# Refining a minibinder against a Streptomyces DUF6368 protein

The starting design is a 64-residue minibinder that rests two helices against a DUF6368 family protein from Streptomyces. The first helix crosses the target's strands and neighbouring loops, while the second settles beside it. Every structure and every effect on binding described here comes from computer prediction, not experiment.

Target sequence: MTGPVLVVELPRALSQAALSRLHVLLLSSSTCCEDHGGATFDVSVPGGALGIRSGEGPRPFLVGVGDSVLGTTDDDGEMHVAGLIGFVPTHSITVSAMFNDAVDHTATALLTAAVLDAVGEGVAWAELRYGQESSVAGLEGVIATTTEPPMAYGSAGFLRAWAAQPAFRLVK

Starting binder: MKSSSKYTKLAKKQVIKMILLRLEDIMKKYFGKDDELTEEEFEEFIKEIKKFFNRHKDYLNLDD

Predicted complex (target, then binder):
Amino acid sequence: MTGPVLVVELPRALSQAALSRLHVLLLSSSTCCEDHGGATFDVSVPGGALGIRSGEGPRPFLVGVGDSVLGTTDDDGEMHVAGLIGFVPTHSITVSAMFNDAVDHTATALLTAAVLDAVGEGVAWAELRYGQESSVAGLEGVIATTTEPPMAYGSAGFLRAWAAQPAFRLVK
Amino acid sequence: MKSSSKYTKLAKKQVIKMILLRLEDIMKKYFGKDDELTEEEFEEFIKEIKKFFNRHKDYLNLDD
């Protein structure tokens, strides 16, 4: 069963400066970081680097820069994403855990928050499980929530606040 | 509303693409040259490919 994924939507391709800050973040946050073509990174993140107590070794992640996930959908029931987040998404950063334990969900959110801080732009989104809308409403850094489809959009602060909740879990 | 996990599935399709591009890079590293692999290079390839499939096994559905 695949682990959780979070996506940062971006209004444009990352500048070389932003991409360099992302790379530096991933190097400093991991015991191993393999760069693939400058756009995809295999990283192994120890929980301590993110402030998470972990009884196991580093957690494997894939971080990749690519096309917008939301901006490429042709939905007959979709939201107007640009109206929700304040820009038309064209590119994205995908942060995906290779494993699916509770620590991986928390680490996905905290790593994505760090990615947002490093690149300095973009909005994270996540689909919500049934009943999670109330859990995210009113959290710091929430930009928007929707119900059809159930989604939350937010900043690094939003991800950190949400991940701190005891029952935190991402849709996988 | 069409599907409750549609957008997460789209994101995971991008992840699978990135994983497969990584596999292609491994293959090019060892088999993209004209020269045959030495025994040492072949042992390195086997170690790297085992690590790759073990790391990505859930996305690639290799172990149940």
């Amino acid at each position: 069963m695949t682990g959780p994924v979070l996506v940062v939507e971006l209004p444009r391709a990352l500048s070389q400066a932003a991409l360099s800050r992302l790379h530096v973040l991933l190097l400093s946050s991991s015991t191993c970081c393999e760069d693939h073509g400058g756009a995809t990174f295999d990283v192994s993140v120890p929980g301590g680097a993110l402030g998470i107590r972990s009884g196991e070794g580093p957690r494997p992640f894939l971080v990749g820069v690519g096309d917008s996930v939301l901006g490429t959908t042709d939905d007959d029931g979709e939201m107007h994403v640009a109206g929700l987040i304040g820009f038309v998404p064209t590119h994205s950063i995908t942060v995906s855990a290779m494993f699916n334990d509770a620590v991986d969900h928390t680490a996905t959110a905290l790593l994505t928050a760090a990615v947002l801080d490093a690149v300095g732009e973009g909005v994270a989104w996540a689909e919500l499980r049934y009943g999670q809308e109330s859990s995210v409403a009113g959290l710091e850094g929430v930009i928007a929530t929707t119900t059809e489809p159930p989604m939350a959009y937010g900043s690094a602060g939003f991800l950190r606040a949400w991940a701190a909740q005891p029952a935190f879990r991402l849709v996988k | 509303m069409k599907s409750s996990s549609k957008y997460t599935k789209l994101a995971k399709k991008q992840v699978i693409k990135m994983i497969l591009l990584r596999l292609e890079d491994i293959m090019k590293k060892y088999f993209g040259k004209d020269d045959e692999l030495t025994e040492e290079e072949f042992e390195e390839f086997i170690k790297e490919i085992k690590k790759f499939f073990n790391r990505h096994k859930d996305y690639l559905n290799l172990d149940d």

Each round makes replacements in the incumbent, the best binder so far, and is judged against it.

## Round 1: Y7L and M18Y

Binder Y7 lies against target L70, T73, W125, E127, P149 and M151 and hydrogen bonds to D75; binder M18 touches target L62 and G64. The pair is predicted to be tolerated, leaving the incumbent in place. Leucine retains only L70, W125 and M151, while the new tyrosine reaches target T40 and bonds to the G66 backbone. Loss and gain may cancel.

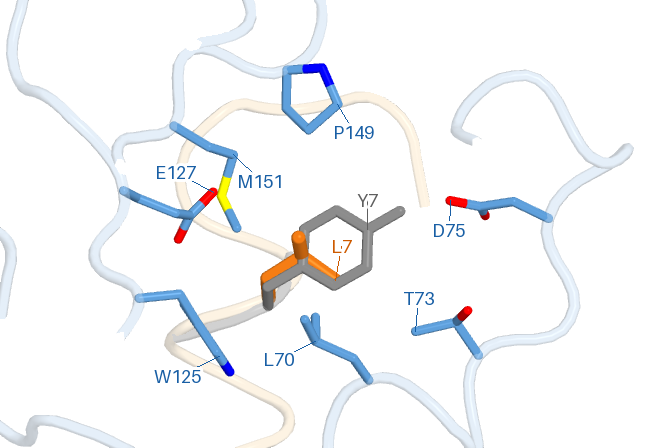
Y7L near target L70, W125 and M151, with the old side chain gray, the new one orange and target residues blue. The close-ups each come from a single predicted structure, whose polar contacts are dashed; a bond that most other predictions lack is treated as absent in the text.

## Round 2: S5N and R55E

Binder S5 grazes target E127. Binder R55 lies along target D42 and P60, hydrogen bonding to S44 and the V43 and F61 backbones. These replacements are predicted to be damaging and are discarded. Asparagine gains contact with target P149, but glutamate, unable to donate hydrogen bonds, loses the arginine's network, the likelier cause.

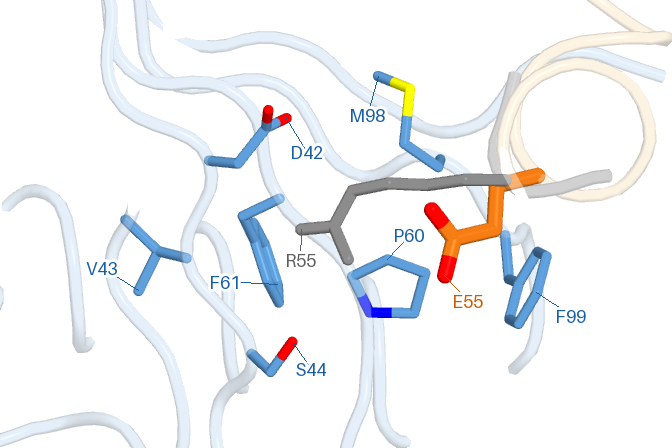
R55E beside target D42, V43, S44 and F61.

## Round 3: M1F and T8V

Binder M1 has no stable partner, whereas T8 hydrogen bonds to target E127 and touches V171. The predicted effect is neutral, so the incumbent stays. Phenylalanine only brushes target R129. Valine keeps the backbone bond to E127 and adds contact with K172, perhaps offsetting the missing hydroxyl.

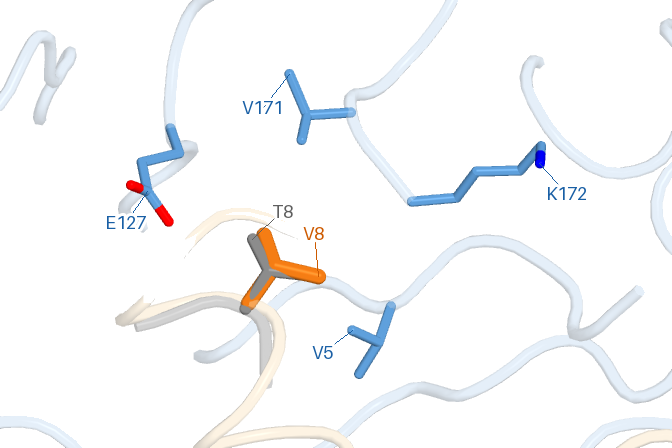
T8V beside target E127, V171 and K172.

## Round 4: S5H and Y59W

Binder S5 has only its faint contact with target E127, and binder Y59 rests on target T2 and M98. The combination is predicted to be advantageous and becomes the incumbent. Histidine meets target V171; tryptophan adds target S96 and a hydrogen bond to the A97 backbone, plausibly through its ring NH. Either replacement could be responsible.

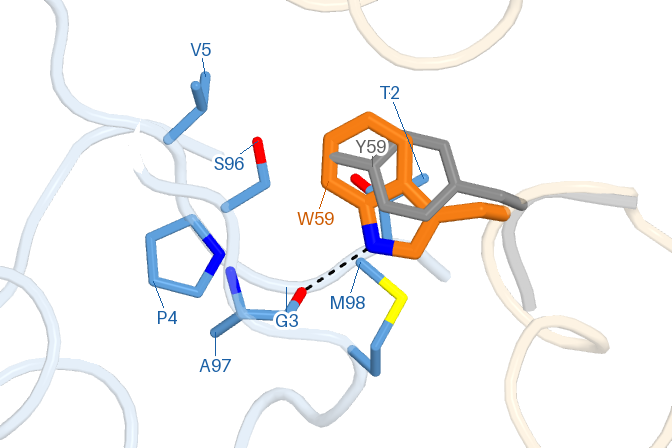
Y59W among target T2, S96, A97 and M98.

## Round 5: Q14K and R55A

Binder Q14 hydrogen bonds to target S92 and the D67 backbone, and R55 to target V43, S44 and F61. Predicted to be damaging, this pair is dropped. Lysine preserves the glutamine's bonds, so suspicion falls on alanine, which has no polar side chain to replace the arginine's.

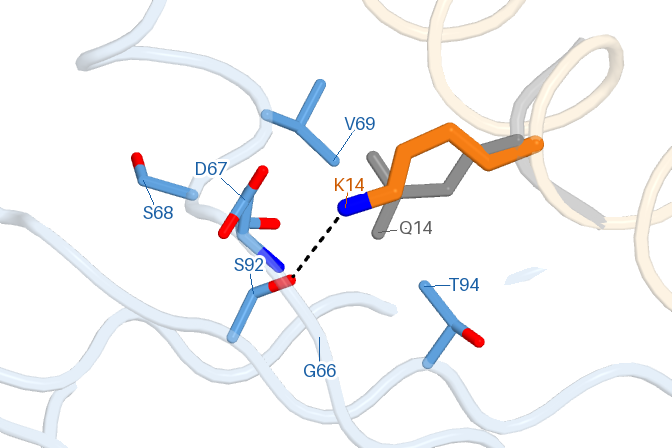
Q14K near target D67, V69 and S92.

## Round 6: L21K and R22K

Binder L21 skims target H36, while R22 touches it and forms salt bridges with target E34 and D42. Both lysines together are predicted to be tolerated, without displacing the incumbent. K21 finds no lasting partner; K22 keeps H36 and the D42 bridge, suggesting that the E34 bridge is dispensable.

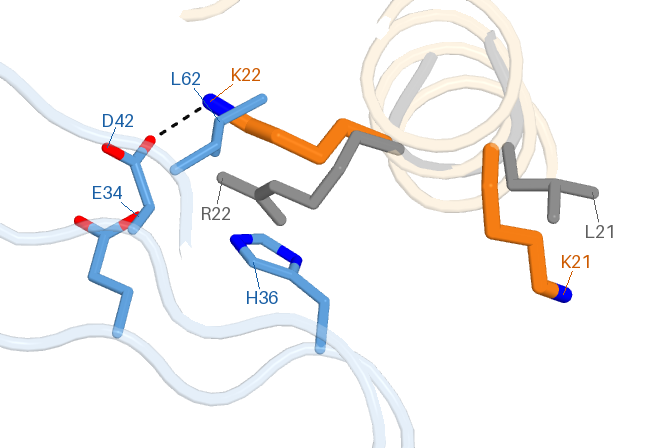
R22K and L21K near target E34, H36 and D42.

## Round 7: I19V and W59L

Binder I19 contacts target L62, and W59 sits against target T2, S96, A97 and M98. This change is predicted to be damaging and is not kept. Both smaller side chains draw away from their partners, and the A97 hydrogen bond disappears. Poorer filling of the interface probably explains the result.

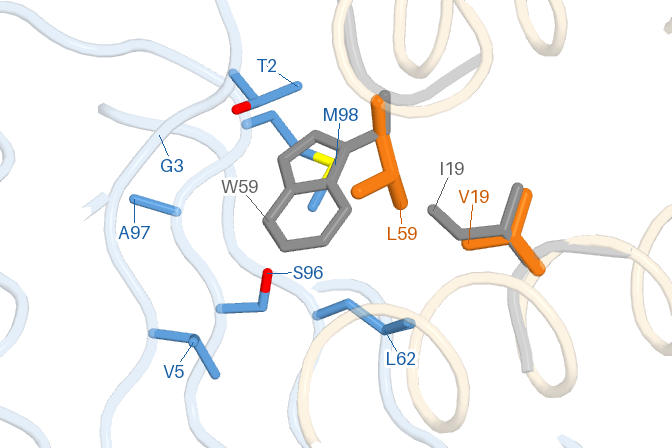
W59L and I19V near target T2, L62, A97 and M98.

## Round 8: R22Y and W59Q

Binder R22 pairs with target E34 and D42, while W59 bonds to the target A97 backbone. The incumbent stands, as the replacements are predicted to be damaging. Tyrosine trades salt bridges for hydrogen bonds to target E34 and H36. Glutamine loses S96 and A97, which hints again that the large ring matters.

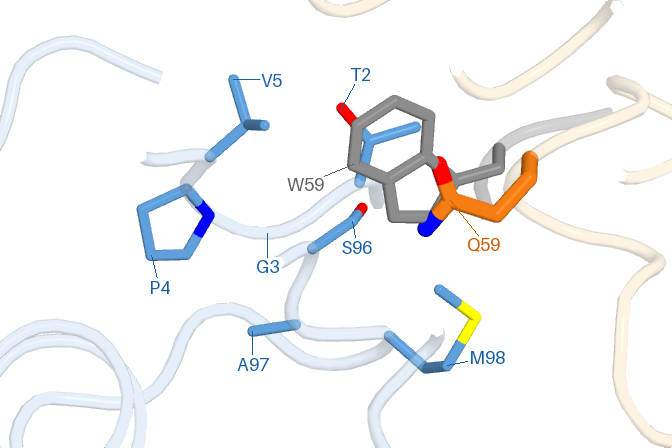
W59Q among target T2, S96, A97 and M98.

## Round 9: R22K and R55N

Binder R22 bridges to target E34 and D42; R55 bonds to target V43, S44 and F61. The pair is set aside because it is predicted to be damaging. Lysine holds on to D42, but asparagine merely grazes target M98. Since R22K was tolerated in round 6, the shortened residue 55 is the probable cause.

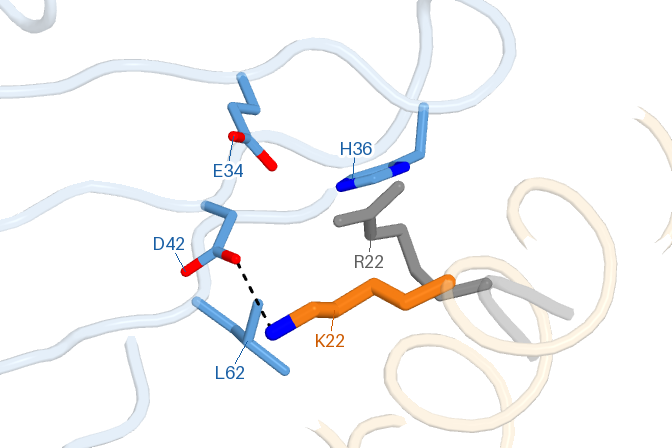
R22K beside target H36, D42 and L62.

## Round 10: K12L and M18S

Binder K12 hydrogen bonds to target T2 and the K172 backbone, and M18 covers target G64. These replacements are predicted to be severely damaging and are abandoned. Leucine touches target V5 but forfeits the polar links, and serine hardly reaches the strands. Both losses may contribute.

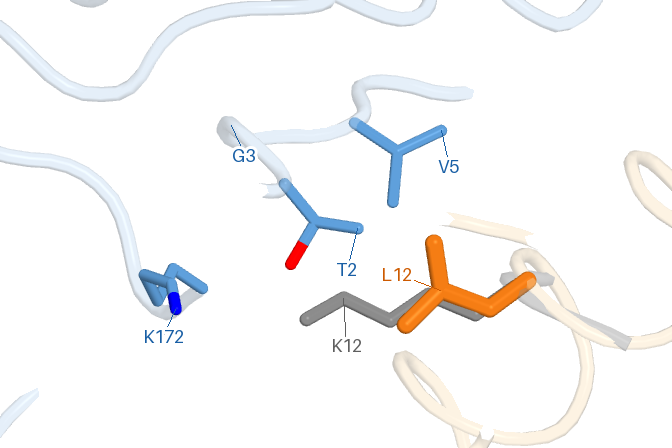
K12L near target T2, V5 and K172.

## Round 11: L10D and R55D

Binder L10 leans on target T73, while R55 ties into target V43, S44 and F61. The two aspartates are predicted to be damaging, so neither is retained. D10 still touches T73, but D55 loses the hydrogen bonds, and its charge presumably suits the neighbourhood of target D42 poorly.

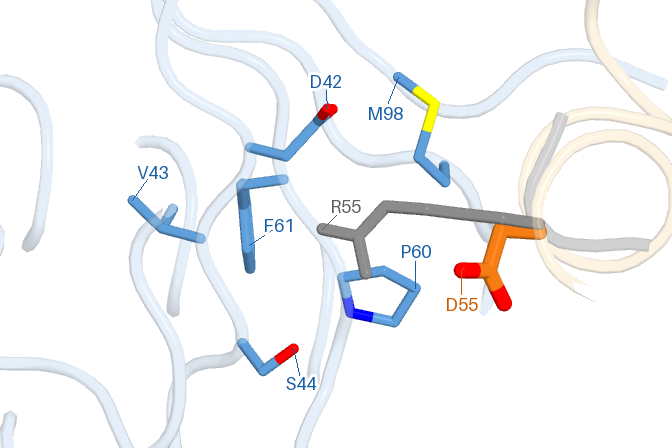
R55D near target D42, S44 and F61.

## Round 12: M18W and D58N

Binder M18 rests on target G64, and D58 lightly touches target M1, T2, M98 and F99. Predicted to be advantageous, the pair gives a new incumbent. Tryptophan spreads over target T40, L62, G64 and T94, while asparagine settles against target M1. Glycine's lack of a side chain probably leaves room for a broad ring, although the replacements are not tested separately.

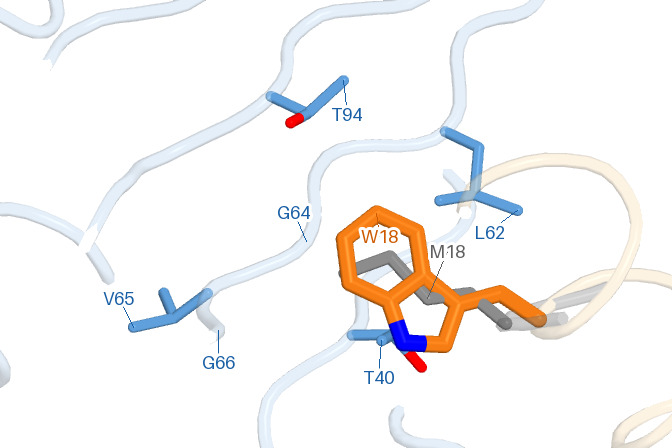
M18W over target T40, L62, G64 and T94.

## Round 13: A11L and N54D

Binder A11 contacts target V69, and N54 brushes target F99. The result is predicted to be damaging, and the incumbent remains. Leucine additionally reaches target V5, V7 and W125, and aspartate still brushes F99. A salt bridge between binder K6 and target D75 disappears, but the contacts offer no clear explanation.

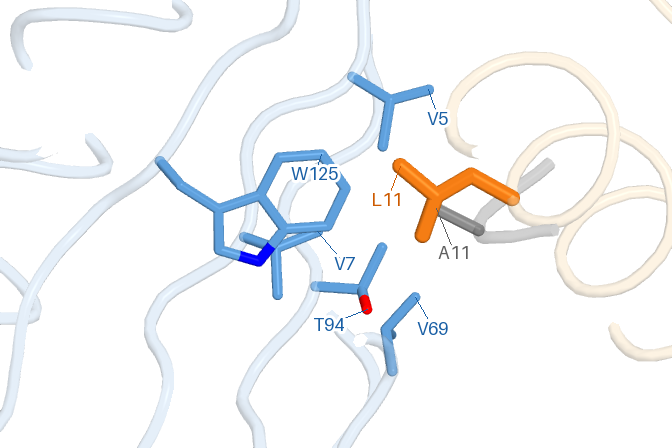
A11L among target V5, V7, V69 and W125.

## Round 14: A11I and R22E

Binder A11 touches target V69; R22 now lies against target D35 and bridges to D42. This combination is predicted to be tolerated but is not adopted. Isoleucine reaches the same hydrophobic residues as leucine did, while glutamate brings a like charge near D42. Added packing, or a new bridge from binder R55 to D42, may compensate.

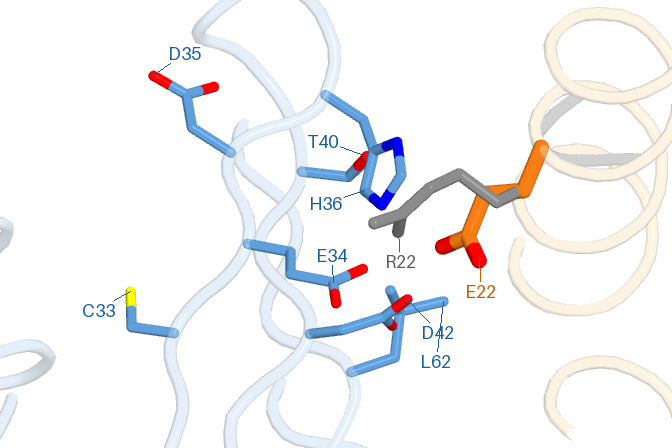
R22E near target D35, H36 and D42.

## Round 15: D25Q and T38S

Binder D25 sits near the like charge of target D35, and T38 has no regular target contact. The predicted effect is neutral, and the incumbent continues. Glutamine removes the charge and skims target H36, while serine stays clear. Binder R22 loses its bridge to target D42, possibly cancelling any benefit.

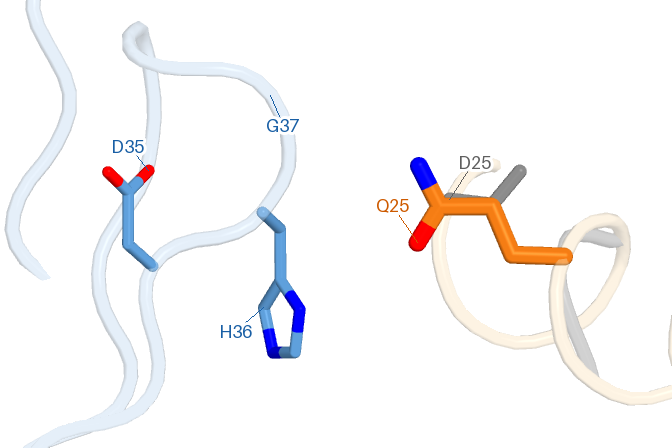
D25Q beside target D35 and H36.

## Round 16: D25Q and L62S

Binder D25 again faces target D35, while the binder's own L62 has no settled contact. The pair is predicted to be tolerated, with no change of incumbent. Glutamine grazes target H36, and serine target M1 and T2, contacts apparently too light to matter.

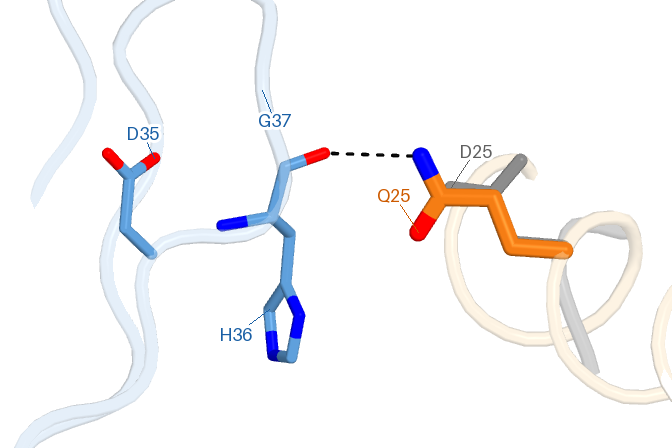
D25Q near target D35, H36 and G37.

## Round 17: W18E and R55K

Binder W18 covers target T40, L62, G64 and T94, and R55 bonds to target V43, S44 and F61. This pair, predicted to be severely damaging, is discarded. Glutamate makes only a hydrogen bond to T94. Lysine bridges to target D42 but loses the arginine's bonds, suggesting that positive charge alone is insufficient, though the missing ring confounds the comparison.

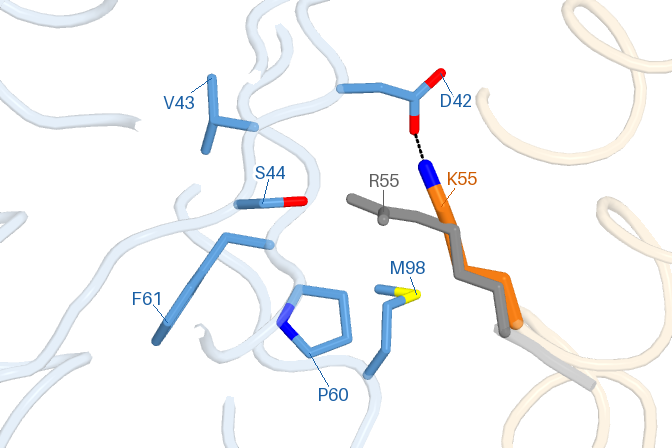
R55K near target D42, S44, F61 and M98.

## Round 18: D25Q and F52L

Binder D25 neighbours target D35, and F52 makes no consistent target contact. The replacements are predicted to be tolerated and go no further. Neither new side chain engages the target, so relieving the repulsion at position 25 seems to offer little.

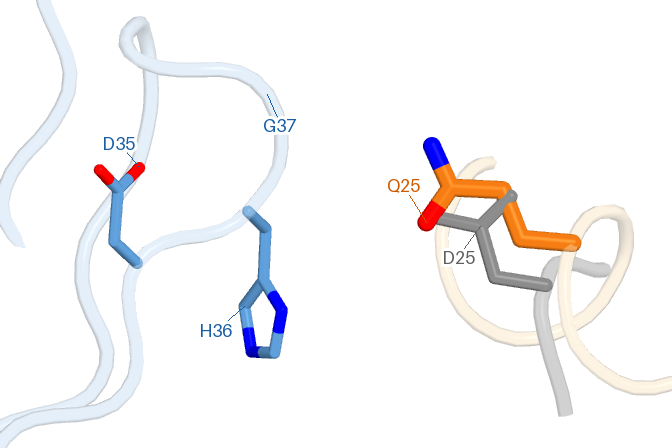
D25Q with target D35 and H36.

## Round 19: Y7R and D25R

Binder Y7 spans the target patch around L70, W125 and M151, now hydrogen bonding to E78; D25 lies near target D35. The predicted effect is neutral, and the incumbent holds. R7 keeps most of the packing, probably through its long aliphatic stem, and bridges to target E127. R25 bonds to target H36, while binder K6 loses its bridge to target D75.

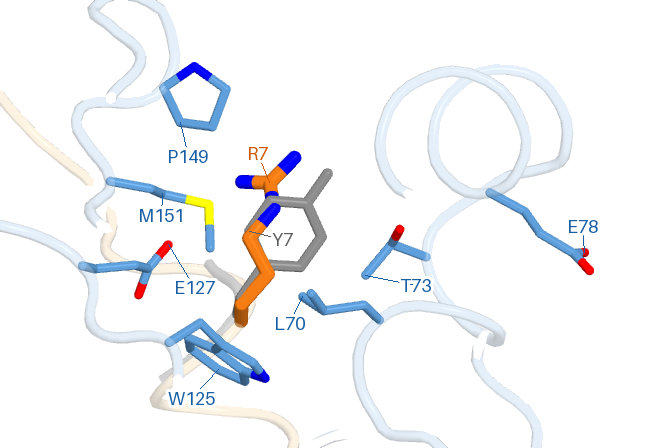
Y7R among target L70, W125, E127 and M151.

## The final design

The best binder comes from round 12 and carries S5H, M18W, D58N and Y59W. It is predicted to be strongly advantageous relative to the start, with a confidently modelled interface.

Final binder: MKSSHKYTKLAKKQVIKWILLRLEDIMKKYFGKDDELTEEEFEEFIKEIKKFFNRHKNWLNLDD

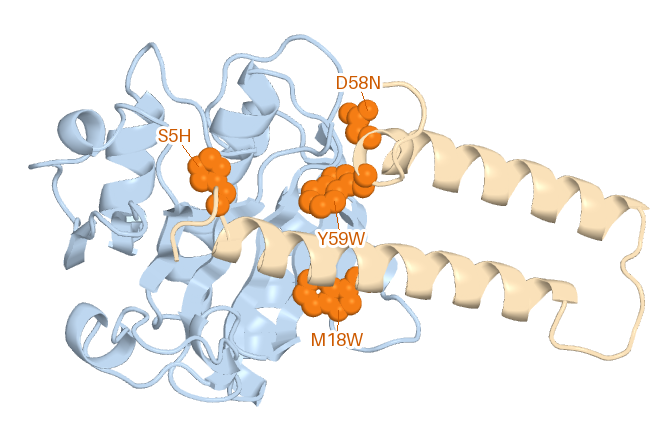
The final complex, with the target pale blue, the binder pale orange and side chains that differ from the start as orange spheres.

## What the target wants

The predictions favor arginine at binder position 55, bonding to target S44 and the V43 and F61 backbones; every pair that replaces it fares worse. They also favor tryptophan at 18, over target G64, and at 59, against target S96, A97 and M98. H5 and N58 accompany those gains, and K12 is worth retaining for its polar link to target T2. Because all replacements come in pairs, these assignments remain inferences.

Binder position 7 accepts tyrosine, leucine or arginine against target L70, W125 and M151. Positions 8, 22 and 25 also appear permissive, while extra bulk at 11 brings no predicted gain. The changes to avoid are small or acidic residues at 18, smaller side chains at 59, and any loss of arginine at 55.